# Fitting a nanobody to a HicA family toxin

A phenylalanine sits on a loop of the target, a HicA family toxin from a type II toxin-antitoxin system of Gammaproteobacteria. Together with a row of mostly polar strand residues and a stretch of helix, it forms the site where this nanobody is modelled. Every structure and effect described here comes from computational prediction, and none has been confirmed by experiment.

Target sequence: MGFGRHRPLTYKEVTGVLRKLGFAFRNQEGSHEQWVNPGPPFRKVTVDKPKAPFHGDLIKWMSLQAGVTKKQFYKLLD

Starting nanobody: QLQLVESGGGLVQAGGSLRLSCTASGRTYDMGWFRQGPGKEREFVALISGNGRSTYYADSVKGRFTISRDNAKNTLYLQMNSLKSEDTAVYYCAAEEEDNYYPEPFKYWGKGTRVTVSS

Co-folded model of the target and the binder:
């Protein structure tokens, strides 16, 4: 069984982690949500809700935008 | 290669108003204003969505500044009212093209326009 490092994450799980990192939903255009931490440093994470559950490559990109590693992102799951 | 050119900066008395413009050389998605005061880090000022419908402001400027855009002209605006000395900074326009998955929040930046607020 794959451990949480590699498992797909739900929209609720991803946005829950983003909230713990100080991000809040600020904008949506089409399916793309923009989650913002004004900082400093200013950071913005794009969340494409219809692509949930999010697989490892998407989690890696959202983690980089959030300013954390993929490992740190997974550590913040409840 | 997208280019951004700010204009409208200048010297203004406290309590006064200025309107900044930023013209993009092509189509843009989200755009924002940032500023850097003397001896300070560059900080977020305001954000607007690609279609112009969603806006977000730093607490320090909320209620005094208004971000807007005219997509037919590829132009971003910042209306600055009730200016304070703390608003003295170089103001930078920032933009991204669609489908931005880079770690940086904005790929393109202007050279800035200087705003000086005197007492």
């Amino acid at each position: 069984m794959g451990f949480g490092r590699h498992r797909p994450l739900t929209y609720k799980e991803v946005t829950g982690v983003l909230r713990k990192l100080g991000f809040a939903f600020r904008n949506q255009e089409g399916s793309h949500e923009q989650w913002v931490n004004p900082g400093p440093p200013f950071r913005k994470v794009t969340v494409d809700k219809p692509k949930a559950p999010f697989h490892g490559d998407l989690i890696k990109w959202m983690s980089l935008q959030a300013g954390v590693t993929k490992k740190q992102f997974y550590k913040l799951l409840d | 290669q997208l280019q951004l050119v700010e204009s409208g900066g200048g010297l203004v008395q406290a309590g006064g108003s200025l309107r900044l413009s930023c013209t993009a050389s092509g189509r843009t998605y989200d755009m924002g204003w940032f500023r850097q005061g003397p001896g300070k880090e560059r900080e977020f000022v305001a954000l607007i969505s690609g279609n112009g419908r969603s806006t977000y402001y730093a607490d320090s400027v909320k209620g005094r500044f208004t971000i807007s855009r005219d997509n037919a002209k590829n132009t971003l605006y910042l209306q600055m009212n009730s200016l304070k000395s703390e608003d003295t900074a170089v103001y930078y326009c920032a933009a991204e093209e669609e489908d931005n998955y880079y770690p940086e929040p904005f790929k393109y930046w202007g050279k800035g326009t200087r705003v000086t607020v005197s007492s």

Numbering runs sequentially along each chain and follows no antibody scheme. The nanobody's three binding loops are CDR1, CDR2 and CDR3. Each design makes one change to the parent sequence, meaning the best design so far.

## 1. Binder Tyr56

With methionine in place of Tyr56, predicted affinity falls sharply. The tyrosine, at the end of CDR2, rests against target Arg26 and Val36, whereas the variant has no reliable binding pose. A flexible chain may be a poor substitute for the flat ring. Tyrosine stays.

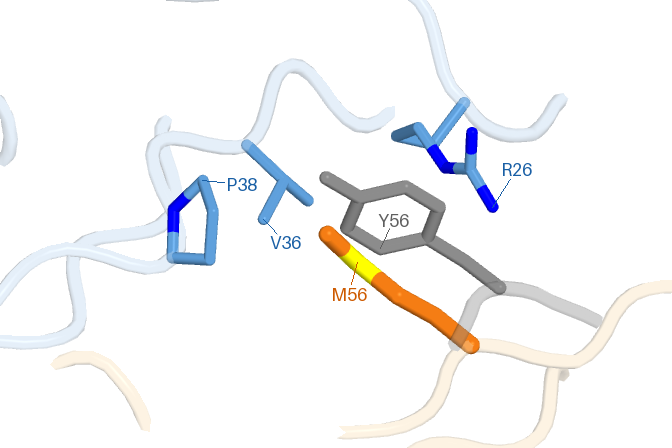
Methionine (orange) in place of Tyr56 (gray), with target Arg26, Val36 and Pro38 in blue. Dashes in these pictures mark polar contacts in a single prediction; the text counts only contacts that most of the models share.

## 2. Binder Ser54

Aspartate in place of Ser54 brings a large fall in predicted affinity. This CDR2 serine lies against target Asn27, and with aspartate the complex is no longer modelled confidently. The added charge may be hard to accommodate here, so far as an uncertain structure allows a guess. Serine is kept.

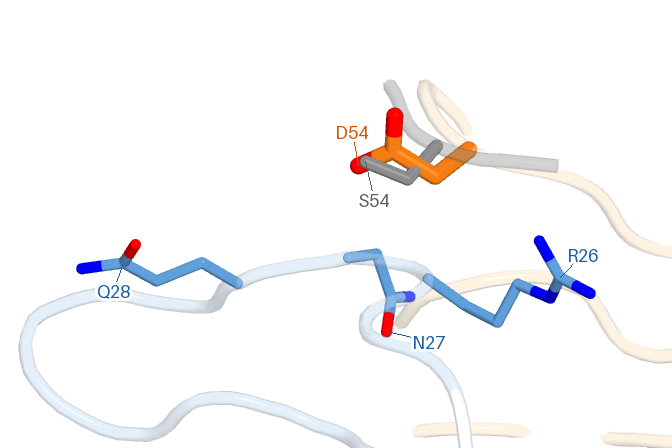
Aspartate in place of Ser54, with target Arg26, Asn27 and Gln28.

## 3. Binder Pro103

Leucine in place of Pro103 makes predicted affinity fall steeply. The CDR3 proline touches Leu64 on the target helix, while the variant cannot be placed with confidence. Leucine is also nonpolar, so the missing property may be proline's restraint on the backbone. The change is dropped.

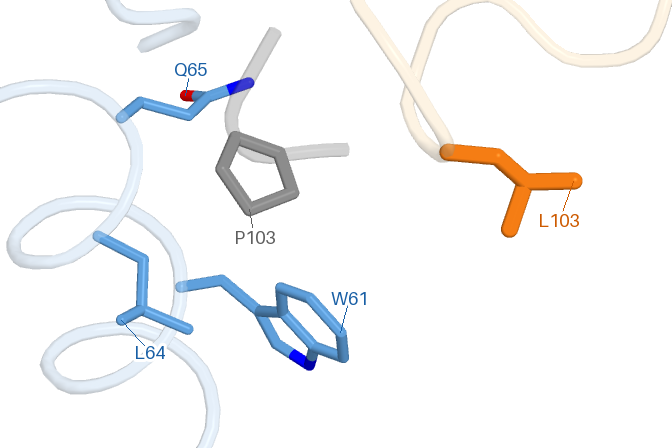
Leucine in place of Pro103, laid onto the parent's pose, with target Trp61, Leu64 and Gln65.

## 4. Binder Pro105

With aspartate in place of Pro105, predicted affinity falls far below that of the parent sequence. This CDR3 proline joins binder Phe34, Phe44 and Phe106 around target Phe42, the loop phenylalanine. A charge probably suits that nonpolar cluster poorly, and no dependable pose emerges. Proline remains.

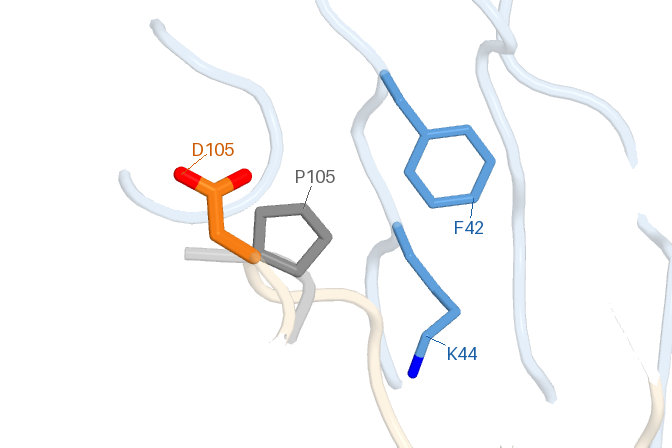
Aspartate in place of Pro105, laid onto the parent's pose, with target Phe42 and Lys44.

## 5. Binder Glu96

With aspartate in place of Glu96, predicted affinity rises. Both acids form a salt bridge from the start of CDR3 to target Lys44, but binder Pro105 now adds a backbone hydrogen bond to that lysine. Aspartate is one carbon shorter and may hold the lysine where both partners can reach it. Asp96 enters the parent sequence.

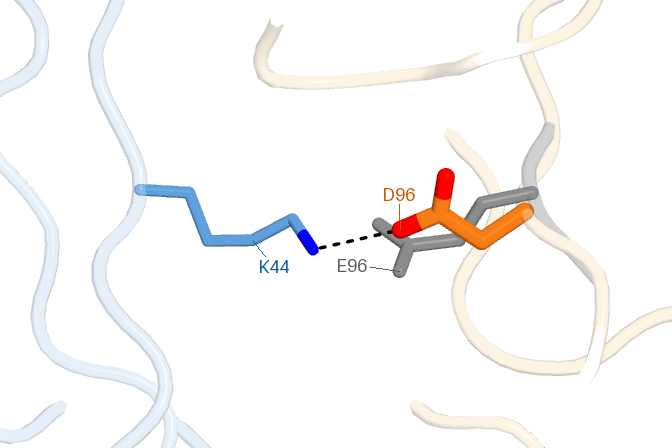
Aspartate in place of Glu96, with target Lys44.

## 6. Binder Pro103

Phenylalanine in place of Pro103 produces a steep fall in predicted affinity. In the current parent, the proline only grazes target Trp61, Leu64 and Gln65, yet replacing it leaves the pose uncertain. As with leucine, loop shape or limited room seems a likelier cause than lost contact. Proline stays.

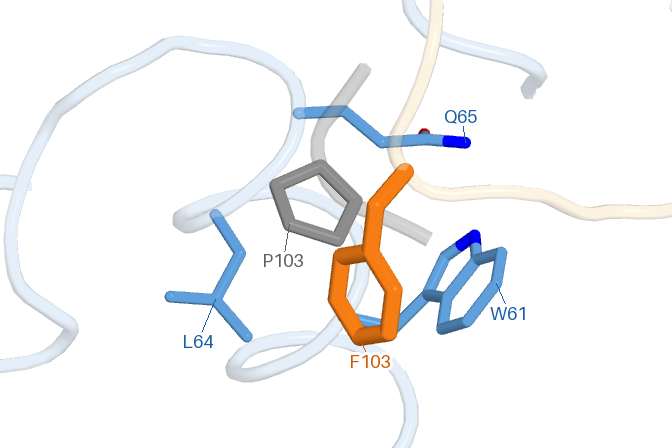
Phenylalanine in place of Pro103, with target Trp61, Leu64 and Gln65.

## 7. Binder Asn51

This design puts isoleucine in place of Asn51, and predicted affinity falls. The CDR2 asparagine hardly reaches target Glu29, whereas isoleucine lies against it and makes a backbone hydrogen bond. These added contacts do not explain the loss. Asparagine is retained.

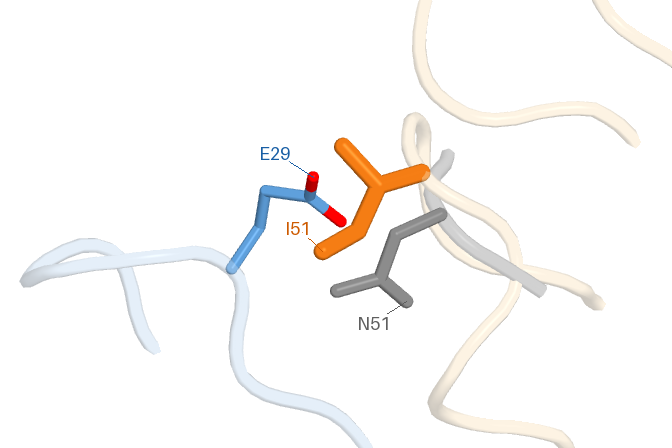
Isoleucine in place of Asn51, with target Glu29.

## 8. Binder Asn100

Tyrosine in place of Asn100 leaves predicted affinity about level. The CDR3 asparagine just brushes target Gln65, and tyrosine finds no lasting partner, so little seems to be lost or gained. The parent sequence keeps asparagine.

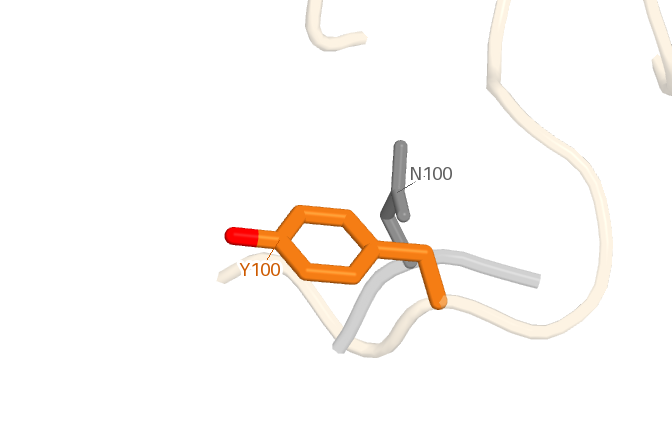
Tyrosine in place of Asn100, with no target residue close enough to draw.

## 9. Binder Pro105

With leucine in place of Pro105, predicted affinity falls sharply. Proline contacts target Phe42 and hydrogen-bonds through its backbone to target Lys44, while the variant has no trustworthy pose. Since both a charged and a nonpolar replacement fare badly, proline's compact, rigid ring probably matters. It stays.

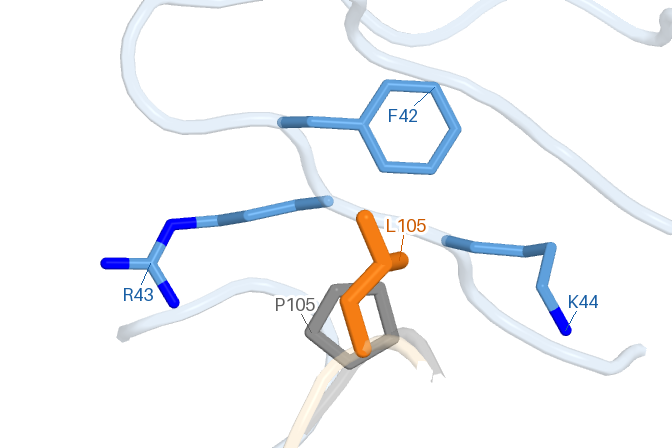
Leucine in place of Pro105, laid onto the parent's pose, with target Phe42, Arg43 and Lys44.

## 10. Binder Ser54

Isoleucine in place of Ser54 causes a large fall in predicted affinity. Serine's contact with target Asn27 gives way to an uncertain complex. Together with the aspartate result, this suggests that the present parent tolerates larger side chains poorly here. The change is set aside.

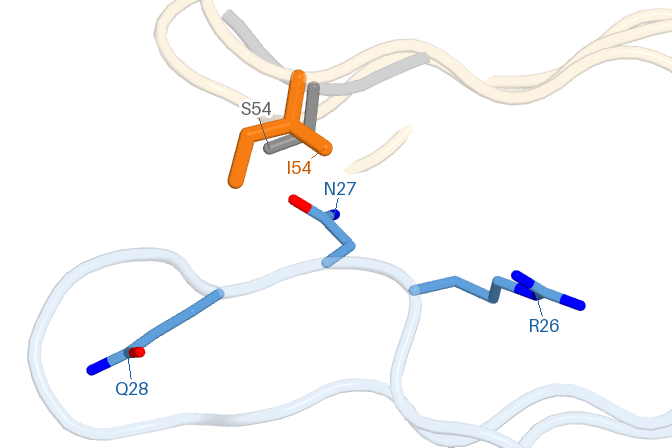
Isoleucine in place of Ser54, with target Arg26, Asn27 and Gln28.

## 11. Binder Asp30

Leucine in place of Asp30 makes predicted affinity rise. The CDR1 aspartate forms a salt bridge with target Lys44 but also sits near the like charge of target Glu29. Leucine instead nestles against target Asn27 and Lys44, and this packing, with relief from repulsion, plausibly outweighs the lost bridge.

Elsewhere, binder Asn100 gains a backbone hydrogen bond to target Thr46, while binder Leu47 and Phe106 lose contact with target Asn27 and Lys44, respectively. Leu30 is carried forward.

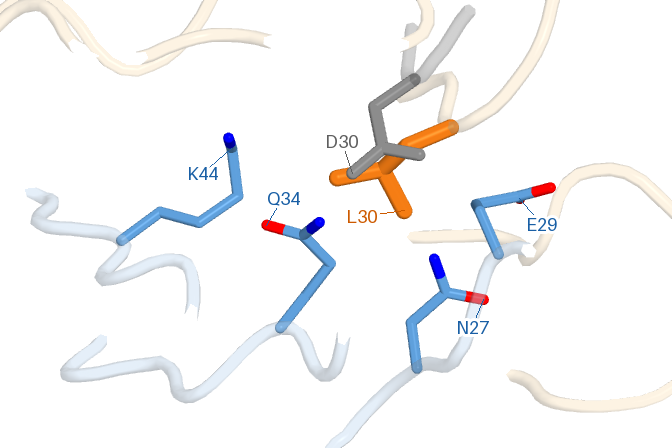
Leucine in place of Asp30, with target Asn27, Glu29, Gln34 and Lys44.

## 12. Binder Tyr56

With tryptophan in place of Tyr56, predicted affinity falls. Tyrosine here touches target Arg26 and Pro38, and tryptophan keeps only Arg26. Binder Leu47 gains contact with target Val36 and Phe42, and binder Gly50 gains a backbone hydrogen bond to target Asn27. The larger ring may shift CDR2 into a less favorable fit despite these gains. Tyrosine remains.

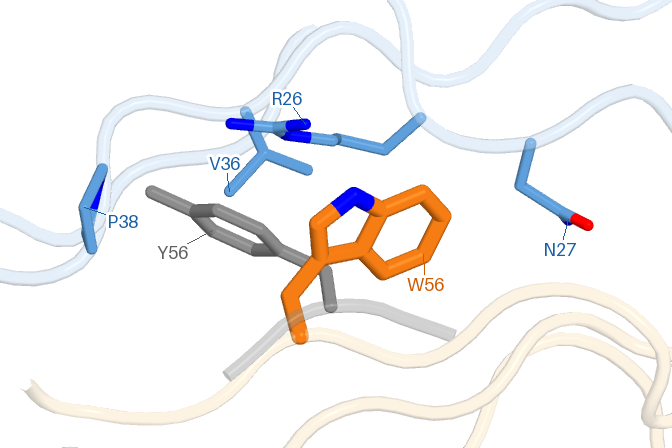
Tryptophan in place of Tyr56, with target Arg26, Asn27, Val36 and Pro38.

## 13. Binder Asp96

This design has valine in place of Asp96, and predicted affinity falls a long way. Valine still touches target Lys44 but cannot pair with its charge. Backbone hydrogen bonds also vanish, from binder Asn100 and Tyr102 to target Gln65 and from binder Pro105 to target Lys44. The salt bridge therefore appears to position much of CDR3. Aspartate is kept.

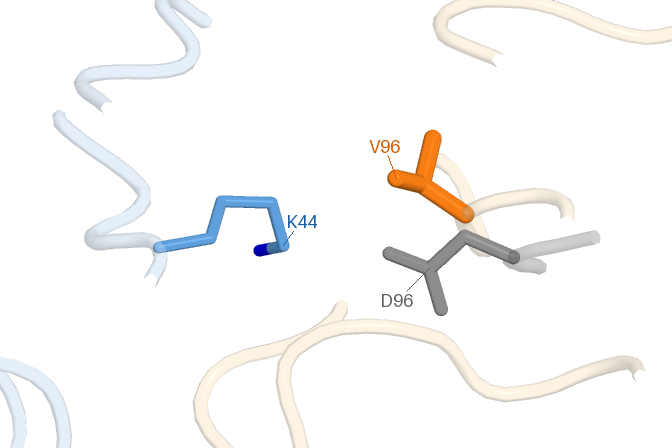
Valine in place of Asp96, with target Lys44.

## 14. Binder Asp99

Proline in place of Asp99 brings a rise in predicted affinity. Aspartate touches target His32 and hydrogen-bonds to it, while proline keeps only the packing. Binder Tyr101 now reaches target Gln65, and binder Phe106 takes over from Pro105 in packing against target Lys44. Proline may steady CDR3 in a shape worth more than the lost bond. Pro99 joins the parent sequence.

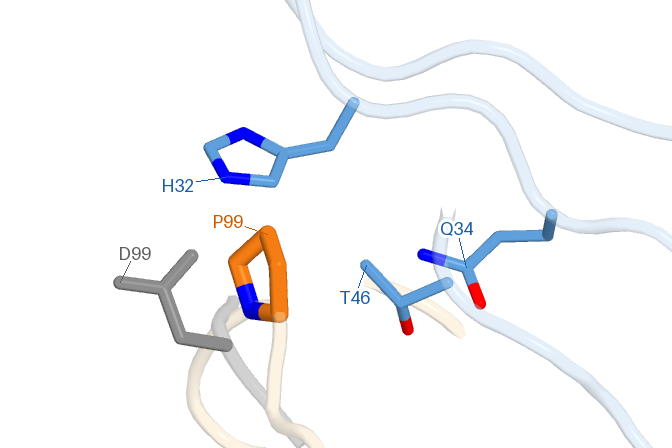
Proline in place of Asp99, with target His32, Gln34 and Thr46.

## 15. Binder Tyr101

With phenylalanine in place of Tyr101, predicted affinity is essentially unchanged. Either CDR3 ring lies against target Thr46, Leu58, Trp61 and Met62. The contact with target Gln65 disappears, as does binder Ser54's backbone hydrogen bond to target Asn27. The ring seems to matter more than its hydroxyl, and the parent keeps tyrosine.

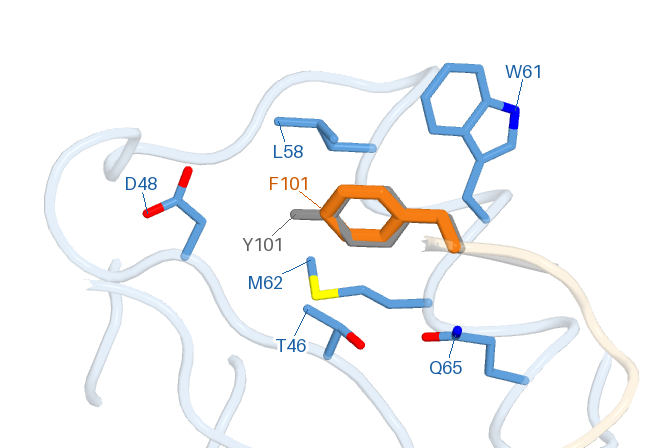
Phenylalanine in place of Tyr101, with target Thr46, Asp48, Leu58, Trp61, Met62 and Gln65.

## 16. Binder Tyr56

Aspartate in place of Tyr56 makes predicted affinity fall. It still touches target Arg26 and even adds a salt bridge to it, but loses target Val36. Taken with methionine and tryptophan, this suggests that tyrosine's size and shape suit the patch in a way charge pairing cannot replace. Tyrosine stays.

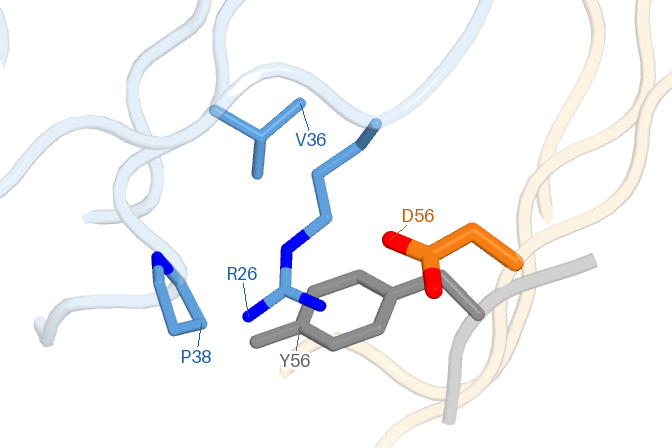
Aspartate in place of Tyr56, with target Arg26, Val36 and Pro38.

## 17. Binder Ser54

With isoleucine in place of Ser54 in the current parent sequence, predicted affinity holds about steady. Isoleucine gives up serine's backbone hydrogen bond to target Asn27 but lies against both Asn27 and Gln28. The same change is very costly in design 10, before Leu30 and Pro99 are present. They may make the interface more tolerant, though their separate roles are untested. Serine is retained.

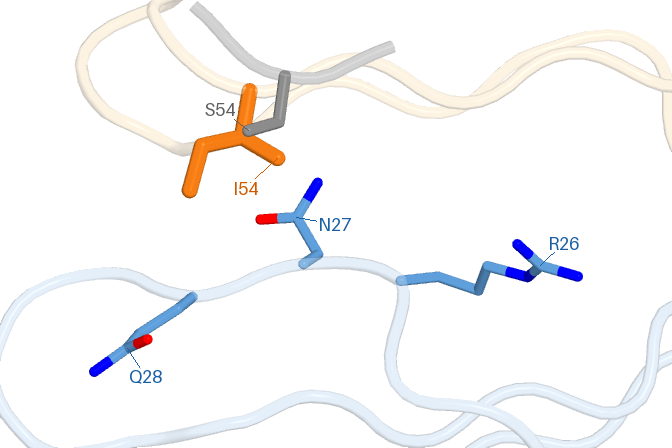
Isoleucine in place of Ser54, with target Arg26, Asn27 and Gln28.

## The resulting nanobody

The best design overall is design 14, which carries Leu30, Asp96 and Pro99. Its predicted affinity is far above that of the start, and its interface is modelled with confidence.

Final sequence: QLQLVESGGGLVQAGGSLRLSCTASGRTYLMGWFRQGPGKEREFVALISGNGRSTYYADSVKGRFTISRDNAKNTLYLQMNSLKSEDTAVYYCAADEEPNYYPEPFKYWGKGTRVTVSS

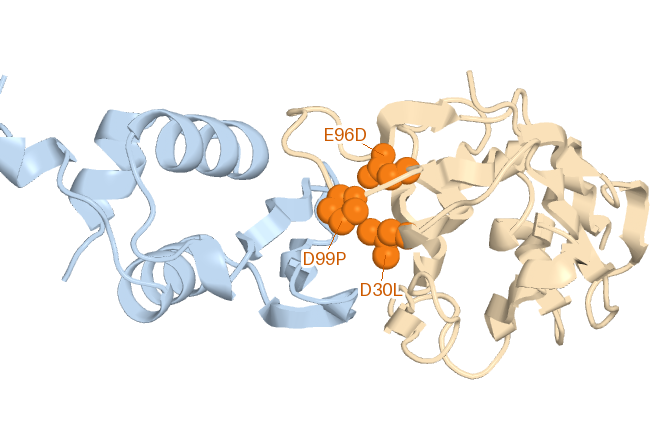
The whole final complex, with the target pale blue, the binder pale orange and side chains that differ from the start as orange spheres.

## What this target wants from a binder

The predictions favor a short acid at binder position 96 to pair with target Lys44, and a nonpolar leucine at position 30, where an acid would sit close to target Glu29. Target Phe42 is met by a nonpolar cluster of binder Phe34, Phe44, Pro105 and Phe106.

In CDR3, they favor prolines at 99, 103 and 105, probably for the loop shape these impose. Either tyrosine or phenylalanine at 101 covers the target helix, while binder Asn100 and Tyr102 make backbone hydrogen bonds to target Gln65. In CDR2, tyrosine is the preferred residue among those tried at 56, against target Arg26 and Val36. Serine is the safest at 54, where tolerance depends on the rest of the sequence.

The predictions argue against removing the charge at 96, replacing Pro103 or Pro105, putting isoleucine at 51, or trading the Tyr56 ring for a salt bridge.